# Mutating a minibinder against a nitrite reductase

The target is a nitrite reductase from Cytophagales, possibly a single domain of it.

Target sequence: MSKKYTLGANREGAINLLPDGIIKLVQVGSTKVCLVRMAEAVYAFQHLCPHQAASLYEGKVNGMGQVICPLHHYRFDMKTGDVMSGTCPDLKTFPAKLTEEGIVIYI

Starting binder: GKEPIINNPDDKPEIKIPIPKNFSPKVGETMKAFVERKDGLIVAGEVRVVKKTEKELTVKILRIQ

A model of the two together, with the target as the first chain:
Amino acid sequence: MSKKYTLGANREGAINLLPDGIIKLVQVGSTKVCLVRMAEAVYAFQHLCPHQAASLYEGKVNGMGQVICPLHHYRFDMKTGDVMSGTCPDLKTFPAKLTEEGIVIYI
Amino acid sequence: GKEPIINNPDDKPEIKIPIPKNFSPKVGETMKAFVERKDGLIVAGEVRVVKKTEKELTVKILRIQ
Repeated sequence: MSKKYTLGANREGAINLLPDGIIKLVQVGSTKVCLVRMAEAVYAFQHLCPHQAASLYEGKVNGMGQVICPLHHYRFDMKTGDVMSGTCPDLKTFPAKLTEEGIVIYI
Repeated sequence: GKEPIINNPDDKPEIKIPIPKNFSPKVGETMKAFVERKDGLIVAGEVRVVKKTEKELTVKILRIQ
């Protein structure tokens, strides 16, 4: 059963916290989750790259909605988790969205 | 639960945040929040409301993980 987290207090606060295209890292209990906002879309995914556990917080996001691992440049679709290059497990993602109440995440 | 995120990259003792849409905390009230640490990691914490206007809360960070 996933838990609901609401971040940023409201929409304006959430946008200010998540600058467009910037990866933020959130500690929720024992779990670290990366958050990225691209315009009105918010993506949440696992902290460590499925390939060799490099920190995706240290990675980059491109204009195609993909996160790029800093170590070997594996690319993952932030919406689906699909690996777009290489042969490794898909990226674990969590439902997330921007709302008037802030950023809602289910972990 | 619902926890606001408080961006504090400059490690200031008091932060202004917008009033949450779905609740109206009172001056003196302690609430849980997510706080962005100086190193960029956003963690769970506790804050106290020290001032309230029609648009903003001023909160004091009591503790973070």

All structures and outcomes below come from computational prediction, and real binding may differ.

## Variant 1

Together, I5V, N22L, F34R and L41W were predicted to impair binding severely. The binder could no longer be placed reliably. Its strand residue Phe34 had rested against the target's Tyr5, Leu7, Val26 and Val28, a greasy patch ill suited to charged arginine, although the other mutations may share the blame.

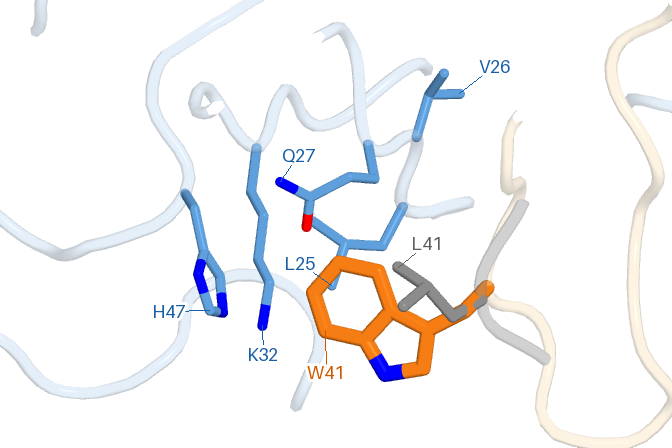
L41W, overlaid on the starting pose near target Leu25 and Gln27, with the old side chain gray, the new orange and the target blue. Throughout, dashed lines are the polar contacts of just the one model drawn; the discussion ignores those that don't recur across predictions.

## Variant 2

G1Y, K2N, F34L and I42T were expected to hurt. No dependable complex emerged. The binder's Ile42 had touched target Leu17 and Val26 while its backbone hydrogen-bonded to Leu25 and Gln27, pairing the two proteins' strands. Polar threonine there and a smaller residue at 34 probably weakened the hydrophobic contact.

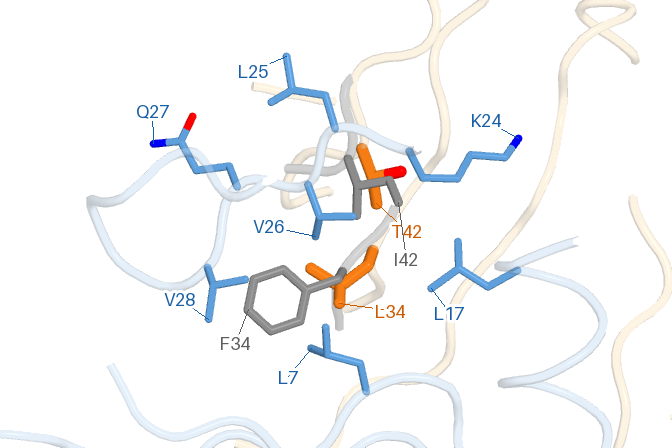
I42T and F34L near target Leu7, Leu17 and Val26.

## Variant 3

Combining G1D with I42M was predicted to impair binding, and left the binder's position uncertain. Its Gly1 had only grazed target Thr6, making Ile42 the likelier loss. Methionine is also hydrophobic, but lacks the β-branching that favors a strand.

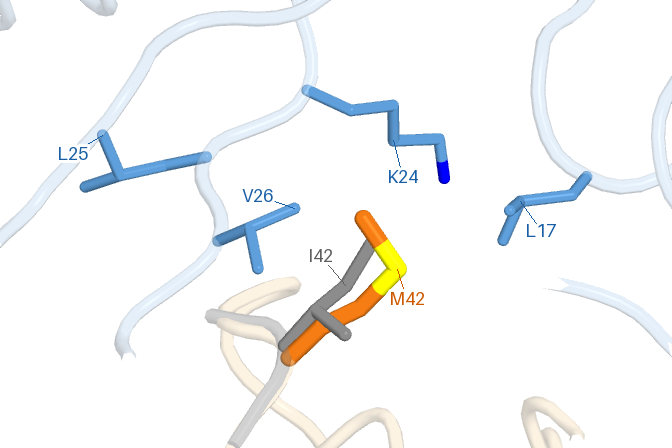
I42M near target Leu17 and Val26.

## Variant 4

P20N with E36T was expected to hurt. The binder's loop residue Pro20 had lain against target Ala9, and its strand residue Glu36 had formed a salt bridge with target Lys24. The mutations removed a rigid ring and a negative charge, and either could explain why the modelled complex became unreliable.

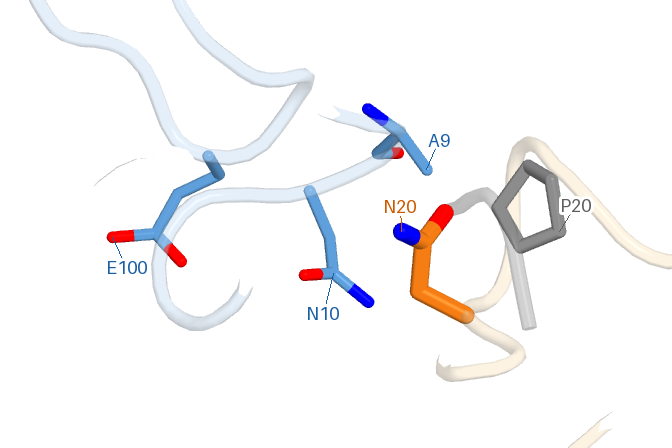
P20N, overlaid on the starting pose near target Ala9 and Asn10.

## Variant 5

For F34T and I42Q, the prediction was severely impaired binding. Both hydrophobic residues flanking target Val26 became polar, which plausibly explains why no convincing arrangement was found.

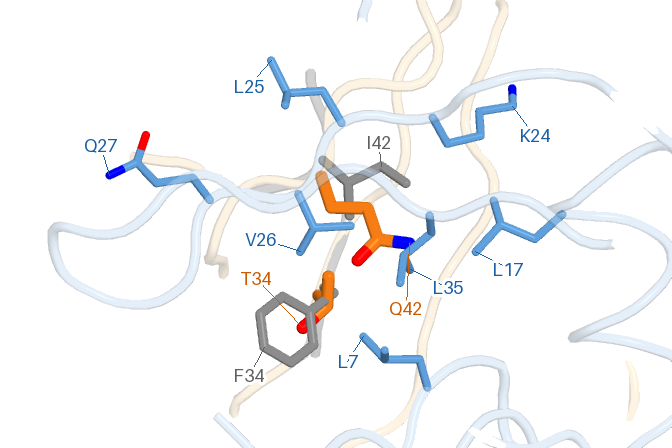
I42Q and F34T, overlaid on the starting pose near target Leu7, Leu17 and Val26.

## Variant 6

K2R and E36D were expected to hurt. Both preserved charge, yet the docking became doubtful. The binder's Lys2 had no lasting contact, so perhaps the shorter aspartate reached target Lys24 poorly or suited the strand less well.

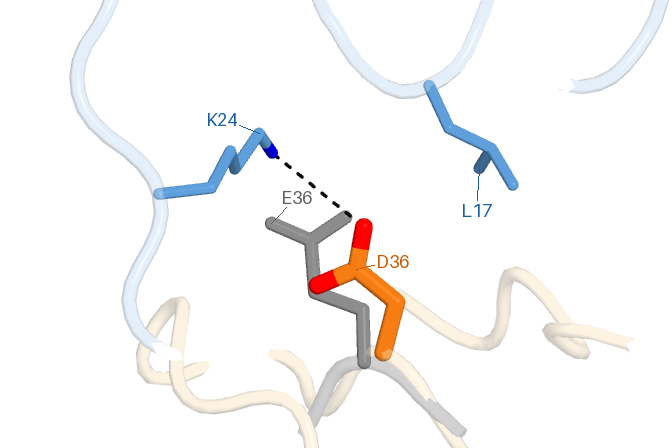
E36D near target Leu17 and Lys24.

## Variant 7

The pair E36Q and L41A was predicted to impair binding greatly. Glutamine cannot form a salt bridge, and alanine removed most of the binder side chain that had covered target Leu25 and Gln27. With no trustworthy complex, the two effects could not be separated.

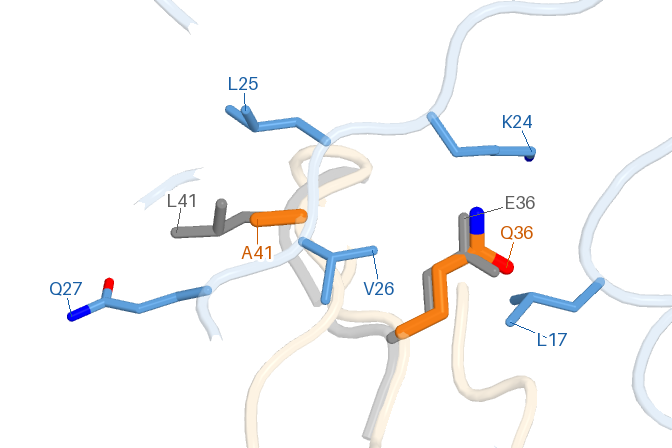
L41A and E36Q near target Lys24, Leu25 and Gln27.

## Variant 8

E3Y, F34M, E36L and L41V were expected to hurt, and the binder's placement was unresolved. Its three strand mutations were all hydrophobic, but gave up an aromatic ring, a charge and some bulk, suggesting that greasiness alone was insufficient.

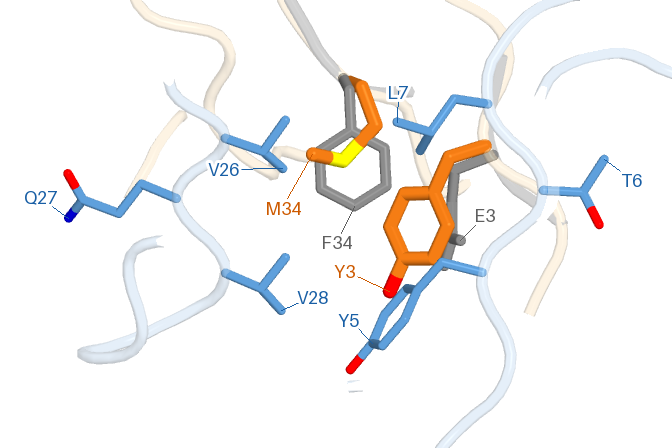
F34M and E3Y near target Tyr5, Leu7 and Val28.

## Variant 9

K12D and K21F were predicted to improve binding. The binder's loop residue Lys21 had merely brushed target Ala9, Asn10 and Glu100. Phe21 formed a backbone hydrogen bond with Ala9 and lay against target Glu100 and Glu101, perhaps covering their nonpolar stems. Binder position 12 had no persistent contact either way, making Phe21 the likelier, though unproven, cause. This variant became the current lead.

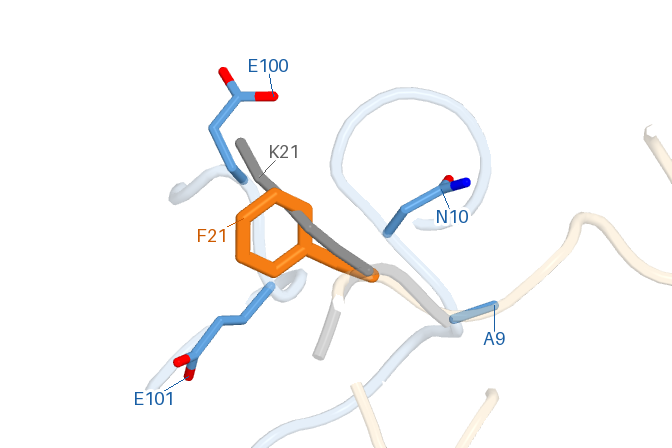
K21F near target Ala9, Asn10, Glu100 and Glu101.

## Variant 10

Adding E3R and L41M to the current lead was expected to hurt. The binder's Met41 met target Leu25 as leucine had, and position 3 stayed free. Binder Asp39 gained a backbone hydrogen bond to target Tyr57, but Ile42 lost contact with target Lys24, possibly an unfavorable exchange.

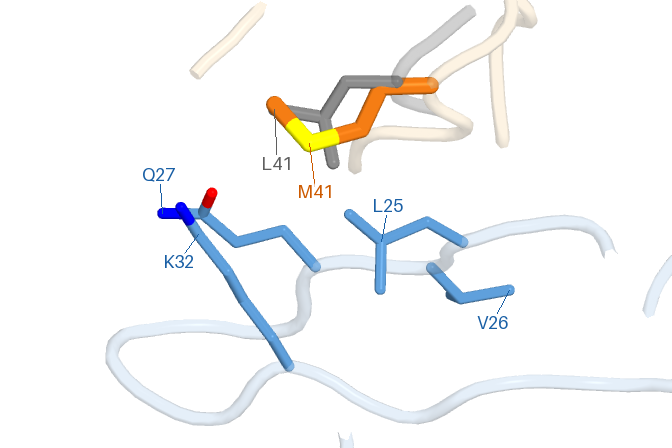
L41M near target Leu25 and Gln27.

## Variant 11

I5V, I6V, E36L and L41I were predicted to impair binding. The binder's Val5 settled against target Leu7, Gly8 and Leu17, Ile41 still met Leu25, and new backbone bonds reached Thr6 and Gln27. These gains apparently did not offset the losses: the salt bridge, binder Ile19's backbone hydrogen bond to target Asn10, and Ile42's contact with target Lys24.

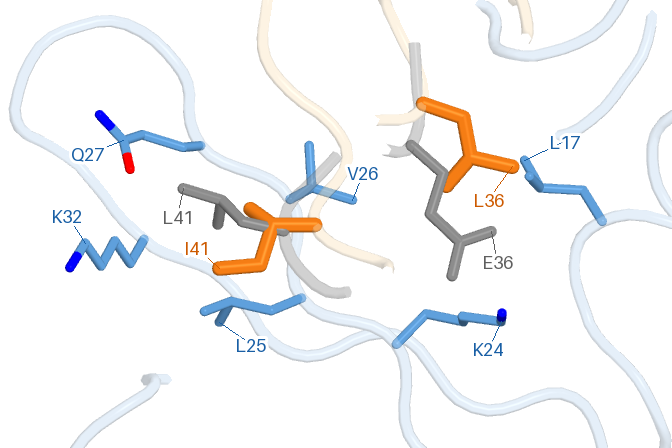
L41I and E36L near target Leu17, Lys24 and Leu25.

## Variant 12

E3V, P20A, E36L and I42L were expected to hurt badly, and yielded no credible complex. Besides removing the charge facing target Lys24, they altered the binder residue at the center of the strand pairing. Leucine matches isoleucine in size but branches differently, which may have mattered.

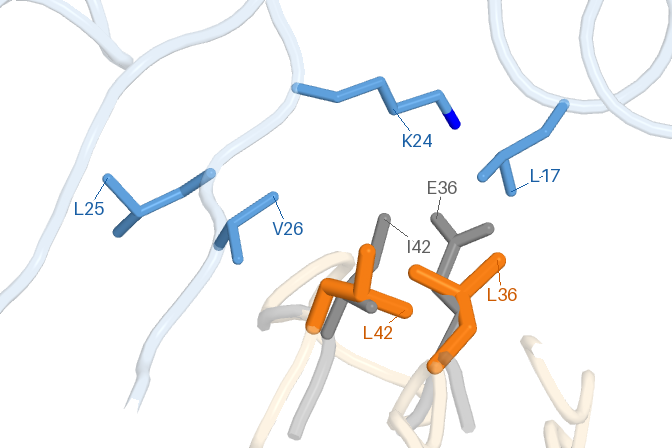
I42L and E36L near target Lys24 and Val26.

## Variant 13

P4F and I5L were predicted to leave binding essentially unchanged. Neither loop position had held a stable contact in the current lead. The binder's Phe4 now touched target Gly8 and Ala9, and its Leu5 touched Leu7 and Leu17. The contacts do not explain the lack of benefit, and the mutations were not retained.

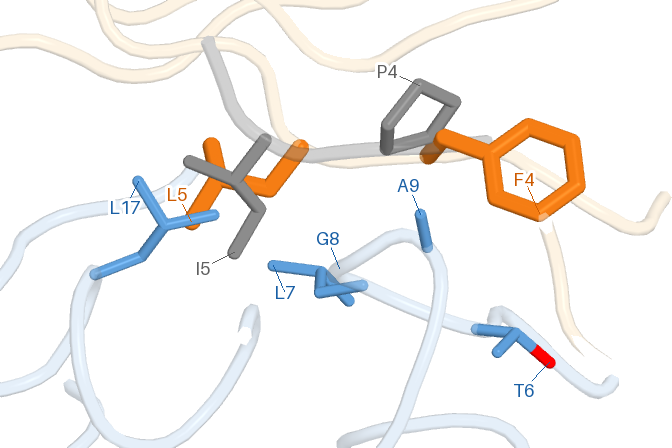
I5L and P4F near target Leu7, Gly8, Ala9 and Leu17.

## Variant 14

With I5M and E36L, binding was predicted to suffer. The binder's Met5 reached target Leu7, Gly8 and Leu17, but Leu36 found no regular partner in place of target Lys24. As in variant 11, Ile19 released target Asn10 and Ile42 released Lys24, suggesting that the shared E36L, or new packing at position 5, shifted the binder.

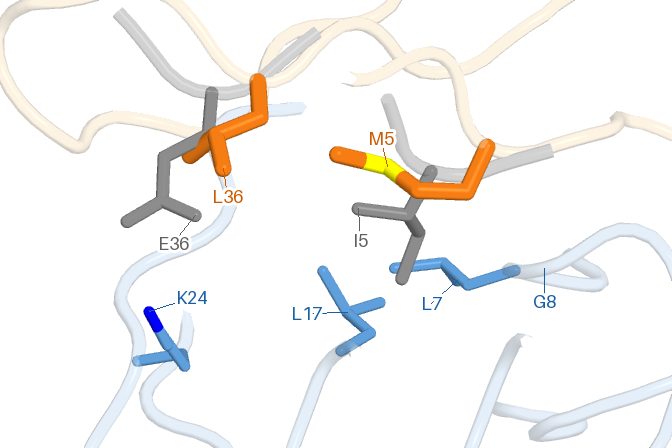
I5M and E36L near target Leu7, Leu17 and Lys24.

## Variant 15

I15Q, N22K, F23K and L41I were expected to help. The binder's Ile41 kept the contact with target Leu25, while the other three positions remained off the interface, so contacts offer no explanation. Replacing two hydrophobic residues with polar ones may have suited the binder's own surface. This variant became the current lead.

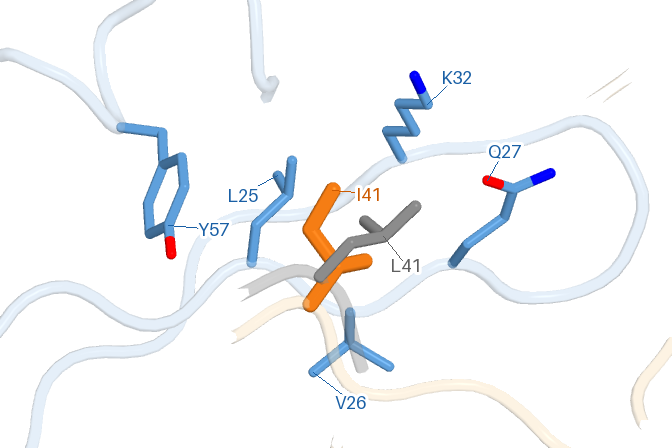
L41I near target Leu25, Gln27 and Tyr57.

## Variant 16

D11F and I19V were predicted to improve binding greatly. The binder's Phe11 made no sustained contact, and Val19 kept the backbone hydrogen bond to target Asn10, so the effect was probably indirect. Binder Phe21 gained contact with target Asn10, Ile41 reached target Tyr57, and Ala44 formed a backbone bond with target Gln27. The salt bridge to target Lys24 disappeared. Both mutations were kept.

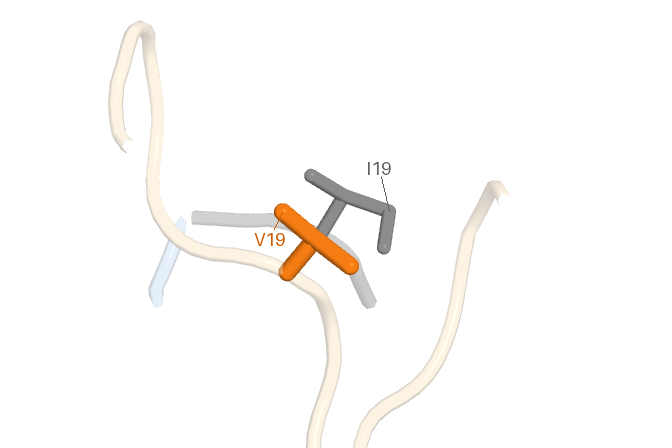
I19V, with no target residue near enough to be drawn.

## What the predictions favor

Variant 16 was the best overall, with a confidently modelled interface and far better predicted binding than the starting binder. It carried D11F, K12D, I15Q, I19V, K21F, N22K, F23K and L41I.

Final binder: GKEPIINNPDFDPEQKIPVPFKKSPKVGETMKAFVERKDGIIVAGEVRVVKKTEKELTVKILRIQ

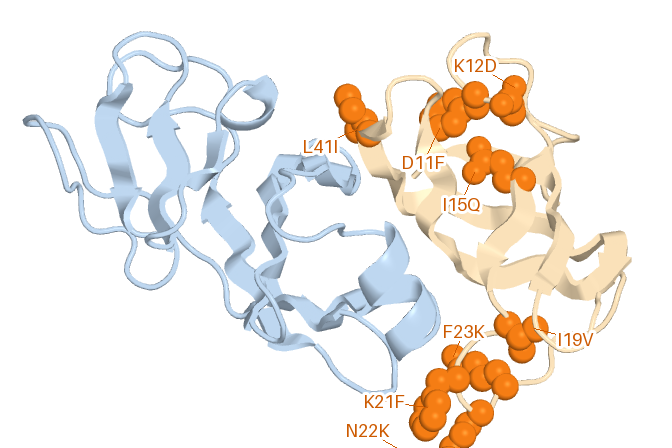
The final complex, with the target pale blue, the binder pale orange and the mutated side chains as orange spheres.

The predictions favor a binder that pairs a strand with target Leu25 and Gln27 through the backbones of Ile42 and Ala44, with a further backbone bond from Gln65 to target Gly29. Hydrophobic side chains surround this pairing: aromatic Phe34 over target Tyr5, Leu7, Val26 and Val28; β-branched Ile42 against target Leu17, Lys24 and Val26; and Ile41 against target Leu25 and Tyr57. At a second site, the binder's Pro18, Val19 and aromatic Phe21 hold the target's Ala9–Asn10 loop, with Phe21 also reaching Glu100 and Glu101.

Replacing binder Phe34 or Ile42 is best avoided, especially with polar residues, although no mutation was tested alone. Glu36 is also worth keeping: every variant that changed it fared worse, even though the final model lacked its salt bridge. Extra hydrophobic contact from binder positions 4 and 5 brought no predicted gain.